# Fitting a nanobody to a greasy patch on a DUF2922 domain

A surface of aliphatic side chains bordered by loops poses two chemical problems. The hydrocarbon offers little to hydrogen-bond with and has to be matched by shape, while any backbone polar groups covered at its edge need partners to replace the water they lose. The site on this target, a DUF2922 domain-containing protein from Lachnospiraceae, was of that kind.

The target sequence, possibly one domain of the protein: MEITKRSLVLVFGTPAGKEETITISNPGESLEGTQIKAVMDTVLATGAVGEKSAVDSIVGAKYVIQQVDEVNLEQA

The starting nanobody (VHH): QVQLVESGGGLVQAGGSLRLSCAASGSPFIILRMGWYRQAPGKQRELVAAINIFGGTRYADSVKGRFTLSRDNAKNTVYLQMNSLKPEDTAVYYCNVDAGRSYWGQGTQVTVSS

A model of the two together, with the target as the first chain:
Amino acid sequence: MEITKRSLVLVFGTPAGKEETITISNPGESLEGTQIKAVMDTVLATGAVGEKSAVDSIVGAKYVIQQVDEVNLEQA
Amino acid sequence: QVQLVESGGGLVQAGGSLRLSCAASGSPFIILRMGWYRQAPGKQRELVAAINIFGGTRYADSVKGRFTLSRDNAKNTVYLQMNSLKPEDTAVYYCNVDAGRSYWGQGTQVTVSS
């Protein structure tokens, strides 16, 4: 069991009914839902992430974890 | 658009300290990550330190224990405290901000004399 990549994905809704995401790589350990929600509220309050994002609702947040299990090819 | 104001560079003797600051402004934006990169002559630009919107920090191995990055969220400003400076820290230091797009400062020279 080797290398784990951990990302936090913030999911927002748009006025067109589609979803937009913000992904934060290596967000830190032990984040509480209230901390994550506060950031999502700020994104809505500013109306954009960068110049082209248009989001108007919160859908949810999730962690995406990548795990690598190496196969031992040396056993006969 | 996001504007970056860098300050704090200069010339210092080895073992000395400097404090860099980078203030981001503009509208509309949210800052997902702020930090510093550096580039010495003839070398590629490398990450020095970064702090994400949740306060998580990352440091290059060569500066761990000597450099400390902090963020003032109310002012959208990041500070890099550089202690125990070495001649190999000599470089142009660039502020970098991720606010949906990547923004770069013009750079500030740090020169550490032996």

All structures and effects on binding described here were computed rather than measured, and they may be mistaken. Residues are numbered sequentially along each chain, not by an antibody scheme.

In the starting model, the binder's CDR1 placed Ile30 against the target's helical Thr42 and Val43, and Leu32 against its strand residue Ile22. From CDR2, Ile53 met target Val39, Phe54 lay among target Leu8, Ile24, Leu31, Ile36 and Val39, and Asn52 reached the backbone of a target loop. Arg101 in CDR3 formed a salt bridge with target Glu51. Each trial put replacements into the nanobody and was compared with the parent sequence, the best design up to that point.

## CDR2 along the target's loop and helix

In the first trial, Asn52→Val + Gly100→Ile was predicted to impair binding. Binder Asn52 had rested on target Ile24 and hydrogen-bonded to the backbone of target Asn26, while Gly100 in CDR3 only grazed target Val49 and Gly50. The variant could not be placed reliably. Valine cannot make that side-chain hydrogen bond, and isoleucine restricts a backbone that glycine leaves flexible, so either could have been responsible.

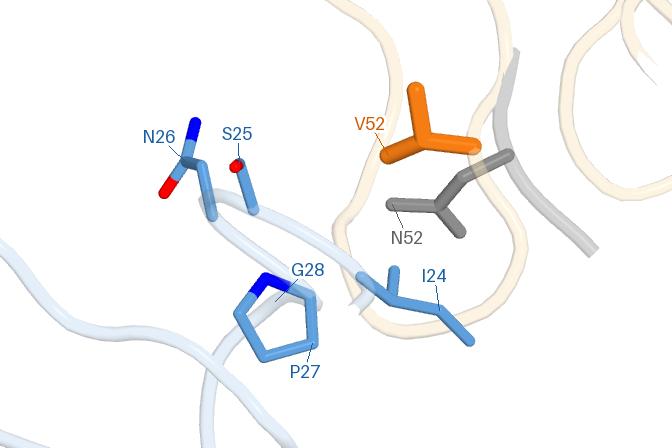
Asn52→Val overlaid on the parent's pose near target Ile24, Asn26 and Pro27, with the old side chain gray, the new one orange and target residues blue. The close-ups each come from a single predicted structure, whose polar contacts are dashed; the text follows the consensus of the predictions, so the two can differ.

Ile53→Val + Phe54→Thr was also computed to be unfavorable. The two original side chains had shared target Val39, with the ring covering much of the surrounding hydrophobic patch. No dependable model emerged for the smaller pair, which probably left too little nonpolar surface to hold CDR2 there.

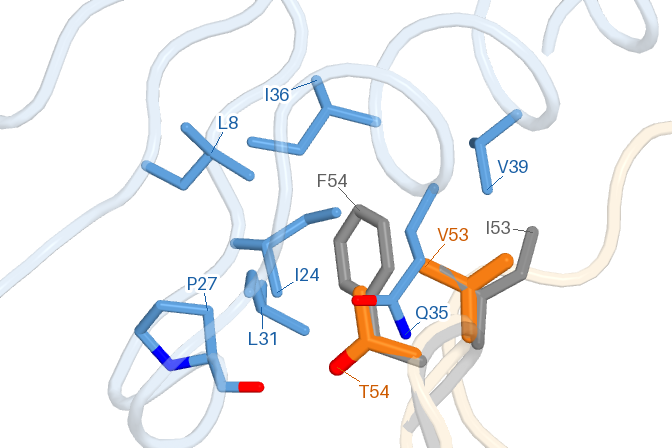
Ile53→Val + Phe54→Thr overlaid on the parent's pose, with target Leu8, Leu31, Ile36 and Val39.

Asn52→Ser + Arg58→Ser was predicted to improve binding greatly. Ser52 exchanged the asparagine's contacts for packing against target Pro27 and a hydrogen bond to its backbone. Ser58 hydrogen-bonded to target Asn26, which the arginine had only brushed. Elsewhere, binder Gly56 gained a main-chain hydrogen bond with target Pro27, Phe54 reached target Gln35, and Leu32 reached target Ile24. The shorter side chains seemed to let CDR2 settle closer to the target's loop, and both serines entered the parent sequence.

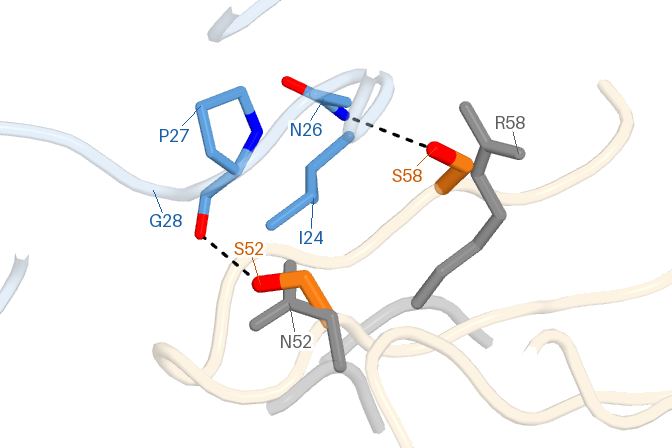
Asn52→Ser + Arg58→Ser beside target Ile24, Asn26, Pro27 and Gly28.

The next trial, Phe54→Leu + Ala99→Pro, was predicted to be deleterious. Leu54 kept the ring's contacts with target Pro27, Leu31, Gln35 and Val39 but fell short of Leu8 and Ile36. Pro99 in CDR3 leaned on target Val49, whereas alanine had only skimmed Gly50, and binder Ser58 lost its hydrogen bond to target Asn26. Leucine had suitable chemistry but apparently too little reach, although the proline may have contributed.

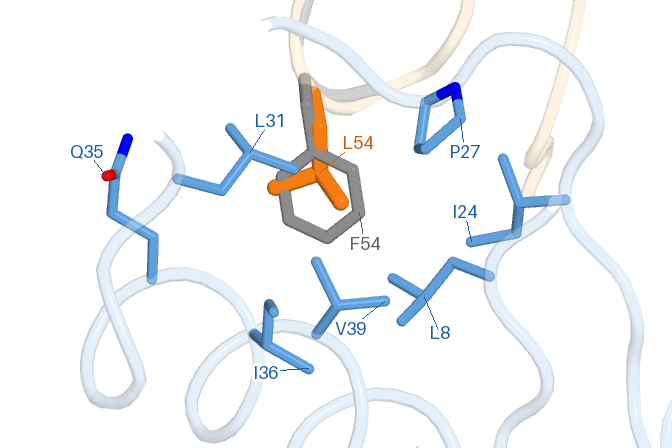
Phe54→Leu among target Leu8, Pro27, Leu31, Gln35, Ile36 and Val39.

With Ser52→Asn + Ser102→Gln, the computed effect was strongly unfavorable. Binder residue 102 made no lasting contact in either form. Asn52 went back to target Ile24 and the Asn26 backbone, and the Gly56 hydrogen bond, the Phe54 contact with target Gln35 and the Leu32 contact with target Ile24 all disappeared. This reversal pointed to Ser52 as the likely source of the closer fit.

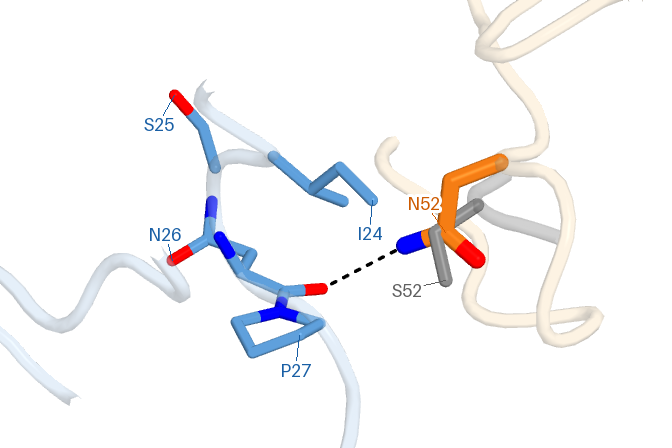
Ser52→Asn next to target Ile24, Ser25, Asn26 and Pro27.

## The flanking contacts at helix and strand

Ile30→Phe + Arg33→Phe was predicted to impair binding severely. In the parent sequence, Ile30 lay on the target helix at Thr42 and Val43, and Arg33 lay on target Ser25 in the strand. The double aromatic variant had no trustworthy binding mode. Rigid rings may have fitted poorly at one or both positions.

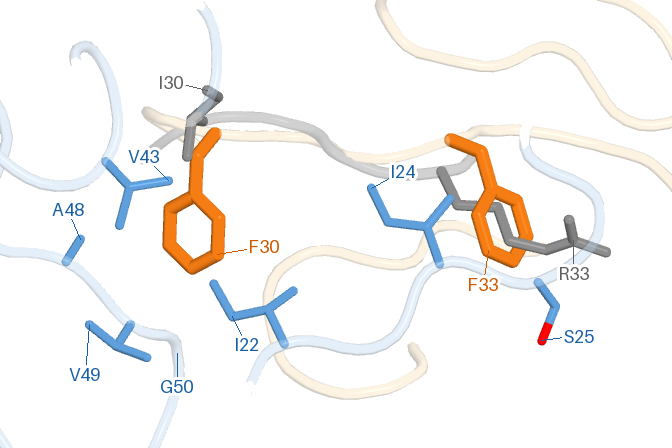
Ile30→Phe + Arg33→Phe with target Ile22, Ile24, Ser25, Val43 and Val49.

Ser52→Tyr + Arg101→Ser was likewise computed to be highly unfavorable. It put both the binder's hydrogen bond to target Pro27 and its salt bridge to target Glu51 at stake, and the resulting placement was uncertain. Tyrosine keeps a hydroxyl but carries it far from the backbone, so it probably could not stand in for serine. The cost of losing the charge could not be separated out.

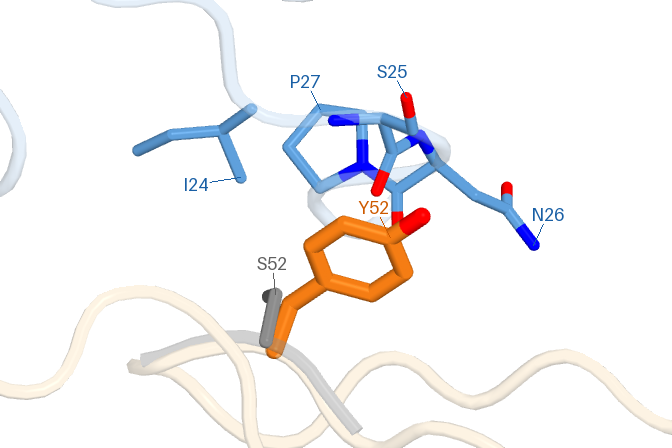
Ser52→Tyr overlaid on the parent's pose, beside target Ile24, Asn26 and Pro27.

For Ile30→Ser + Gly55→Met, the prediction was strongly deleterious. Ile30 had covered target Thr42 and Val43, and Gly55 had sat just within reach of target Pro27. The new complex was not modelled with confidence. Serine would remove hydrocarbon from the helix contact, and methionine might strain the CDR2 turn.

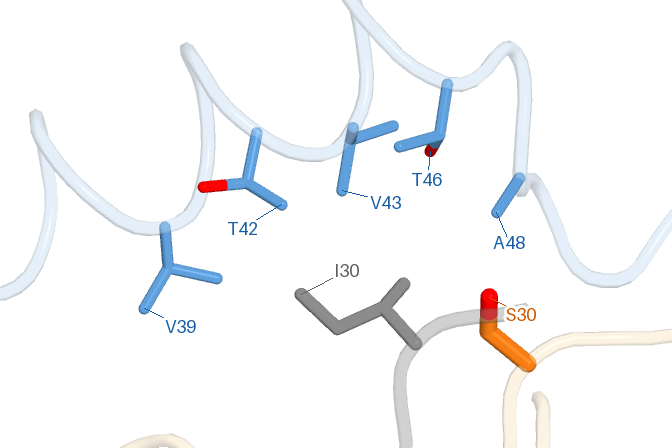
Ile30→Ser facing target Val39, Thr42, Val43 and Thr46.

Arg33→Gln + Ser58→Arg was predicted to be roughly neutral, and the parent sequence was retained. Gln33 traded arginine's packing on target Ser25 for contact with Ile24 and hydrogen bonds to the backbone of Thr23 and Ser25. Arg58 gave up the serine's hydrogen bond and lay across target Ser25 and Asn26. Either both positions were tolerant or a gain offset a loss. Extra hydrogen bonds need not help when they merely replace bonds to water.

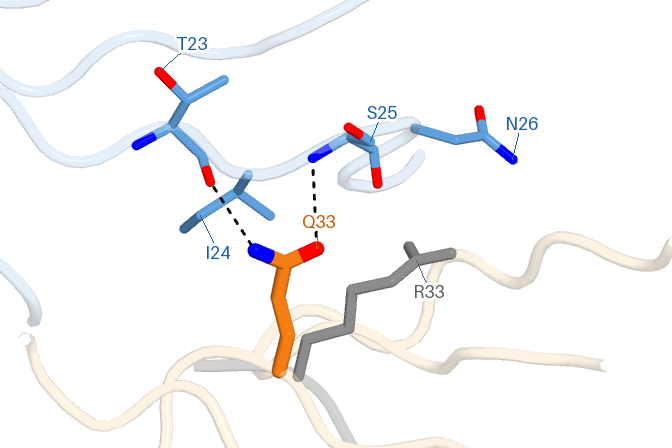
Arg33→Gln along target Thr23, Ile24, Ser25 and Asn26.

A large impairment of binding was predicted for Phe54→Met + Gly56→Leu. Phe54 had filled the hydrophobic patch, Gly56 had bonded main chain to main chain with target Pro27, and the variant gave no reliable pose. Although that bond needs no side chain, adding one could block the close approach it requires. Methionine also lacks the ring's broad face.

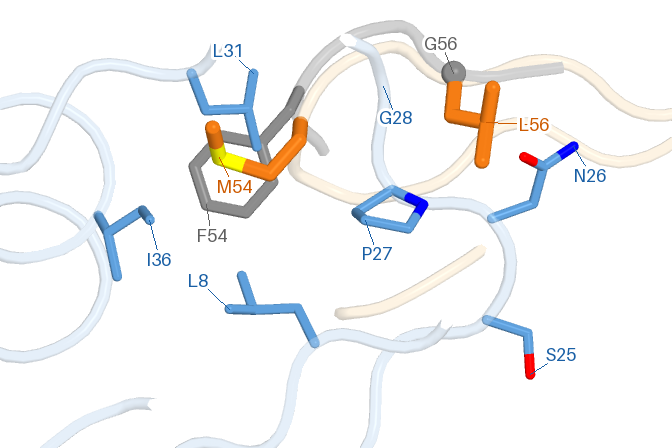
Phe54→Met + Gly56→Leu overlaid on the parent's pose, with target Leu8, Pro27, Gly28, Leu31 and Ile36.

Arg33→Asn + Ser52→Tyr was computed to be very unfavorable as well. The original residues had touched target Ser25 and Pro27, respectively, and their replacements could not be positioned with any certainty. Tyr52 had now fared badly with two different partners, which suggested, without proving, that there was no room for it beside the target loop.

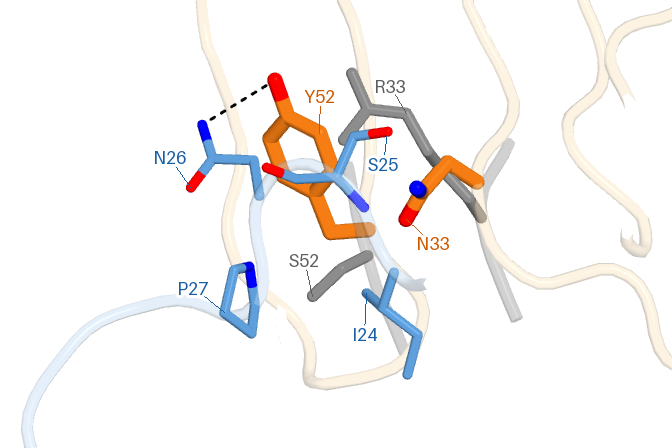
Arg33→Asn + Ser52→Tyr near target Ile24, Ser25, Asn26 and Pro27.

## CDR1 and CDR2 across the hydrophobic face

Leu32→Phe + Arg33→Thr was predicted to be beneficial. Phe32 kept leucine's contacts with target Ile22 and Ile24 and extended to Val43, bridging strand and helix. Thr33 left target Ser25 and made only glancing contact with Ile24, while binder Ser58 gained packing against target Asn26. Better filling by the ring was a plausible explanation, though shortening its neighbor may also have helped. Both replacements were carried forward.

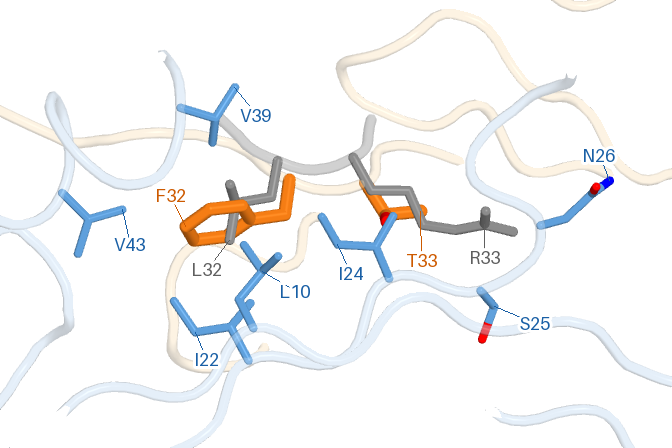
Leu32→Phe + Arg33→Thr with target Leu10, Ile22, Ile24, Ser25 and Val43.

Ile30→Val + Ile31→Pro was computed to be favorable. Val30 held on to target Val43 but released Thr42, and binder residue 31 had no persistent contact before or after. The new contacts belonged to binder Phe32, which now also reached target Leu10 and Val49. A smaller residue at 30, a stiffer backbone at 31, or both may have seated the ring more deeply. This variant became the parent sequence.

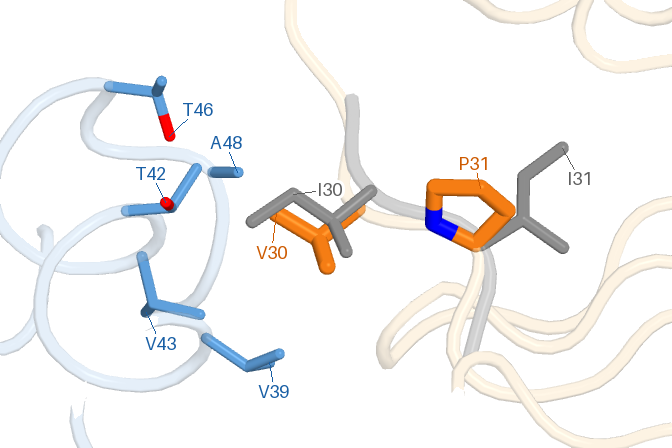
Ile30→Val + Ile31→Pro near target Val39, Thr42, Val43 and Thr46.

Pro28→Thr + Phe54→Met was predicted to be highly deleterious. Binder residue 28 stayed at the fringe near target Thr46 and Ala48, with threonine also brushing Gly50. Met54 reached target Leu8, Leu31, Ile36 and Val39 but lost Pro27 and Gln35, roughly the converse of leucine. Binder Phe32 also withdrew from target Leu10 and Val49. Incomplete filling at 54 and a looser CDR1 could each have contributed.

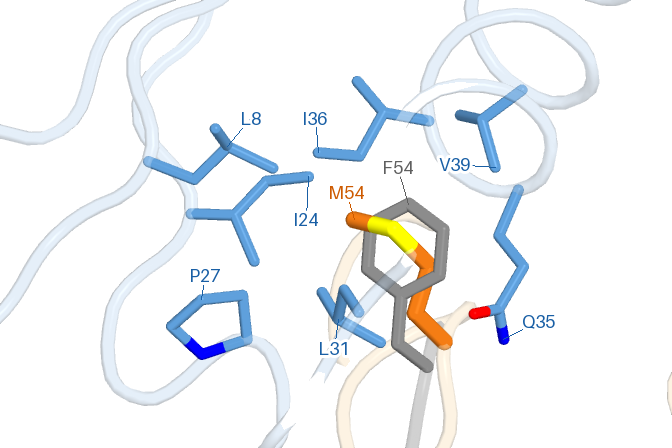
Phe54→Met among target Leu8, Pro27, Leu31, Gln35, Ile36 and Val39.

Phe32→Val + Ile53→Tyr was predicted to impair binding sharply. Phe32 had spanned target Leu10, Ile22, Ile24, Val39, Val43 and Val49, and Ile53 had adjoined it on Val39. No convincing complex was obtained. Valine was presumably too short to span that space, and tyrosine may have crowded the helix.

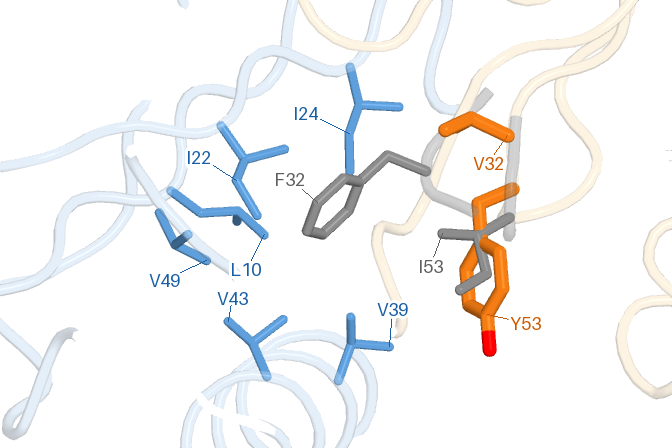
Phe32→Val + Ile53→Tyr with target Leu10, Ile22, Ile24, Val39, Val43 and Val49.

Phe54→Asp + Gly56→Tyr was computed to be strongly unfavorable. The binder's ring in the hydrophobic patch and its glycine bonded to target Pro27 were both replaced, and the pose became indeterminate. Burying a carboxylate among aliphatic residues is costly, and tyrosine would add bulk where the two backbones had met.

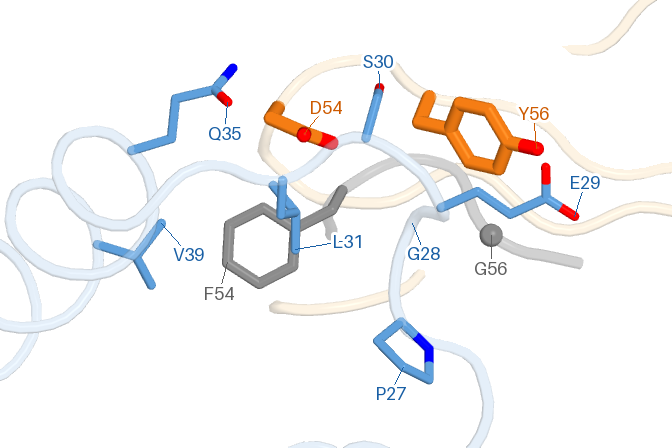
Phe54→Asp + Gly56→Tyr overlaid on the parent's pose, with target Pro27, Gly28, Leu31, Gln35 and Val39.

## What this surface asks of a binder

The best design carried Ile30→Val + Ile31→Pro + Leu32→Phe + Arg33→Thr + Asn52→Ser + Arg58→Ser. It had a confidently modelled interface and was predicted to bind far better than the starting nanobody.

Its sequence: QVQLVESGGGLVQAGGSLRLSCAASGSPFVPFTMGWYRQAPGKQRELVAAISIFGGTSYADSVKGRFTLSRDNAKNTVYLQMNSLKPEDTAVYYCNVDAGRSYWGQGTQVTVSS

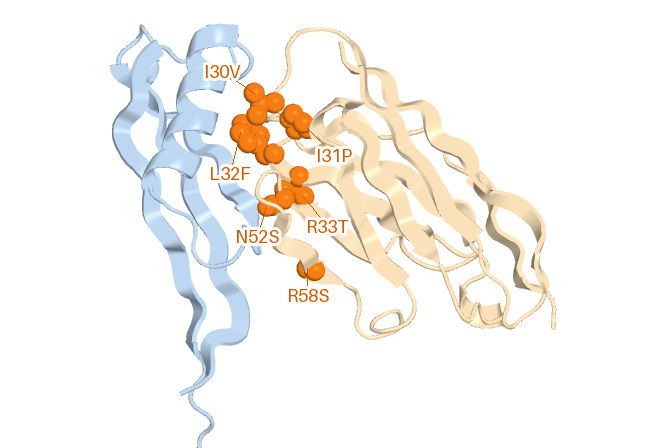
The final complex, with the target pale blue, the binder pale orange and side chains that differ from the start as orange spheres.

The predictions favored two phenylalanines on the binder: Phe32 between the target's strands and helix, and Phe54 across the patch running from target Leu8 and Ile36 to Pro27 and Gln35. Beside them, they favored modest aliphatic residues, with Val30 on target Val43 and Ile53 on target Val39, and a contact-free Pro31 that may have shaped CDR1. At the target loop they favored small residues, Ser52 and Gly56, both hydrogen-bonded to the backbone of target Pro27. Binder positions 33 and 58 appeared more permissive, and CDR3 was not among the main final contacts.

Because replacements came in pairs, the warnings remain inferences. The predictions argued against swapping either ring for a smaller or charged side chain, putting serine or an aromatic residue at binder position 30, and adding bulk at 52, 55 or 56, where CDR2 lay close against the target's loop.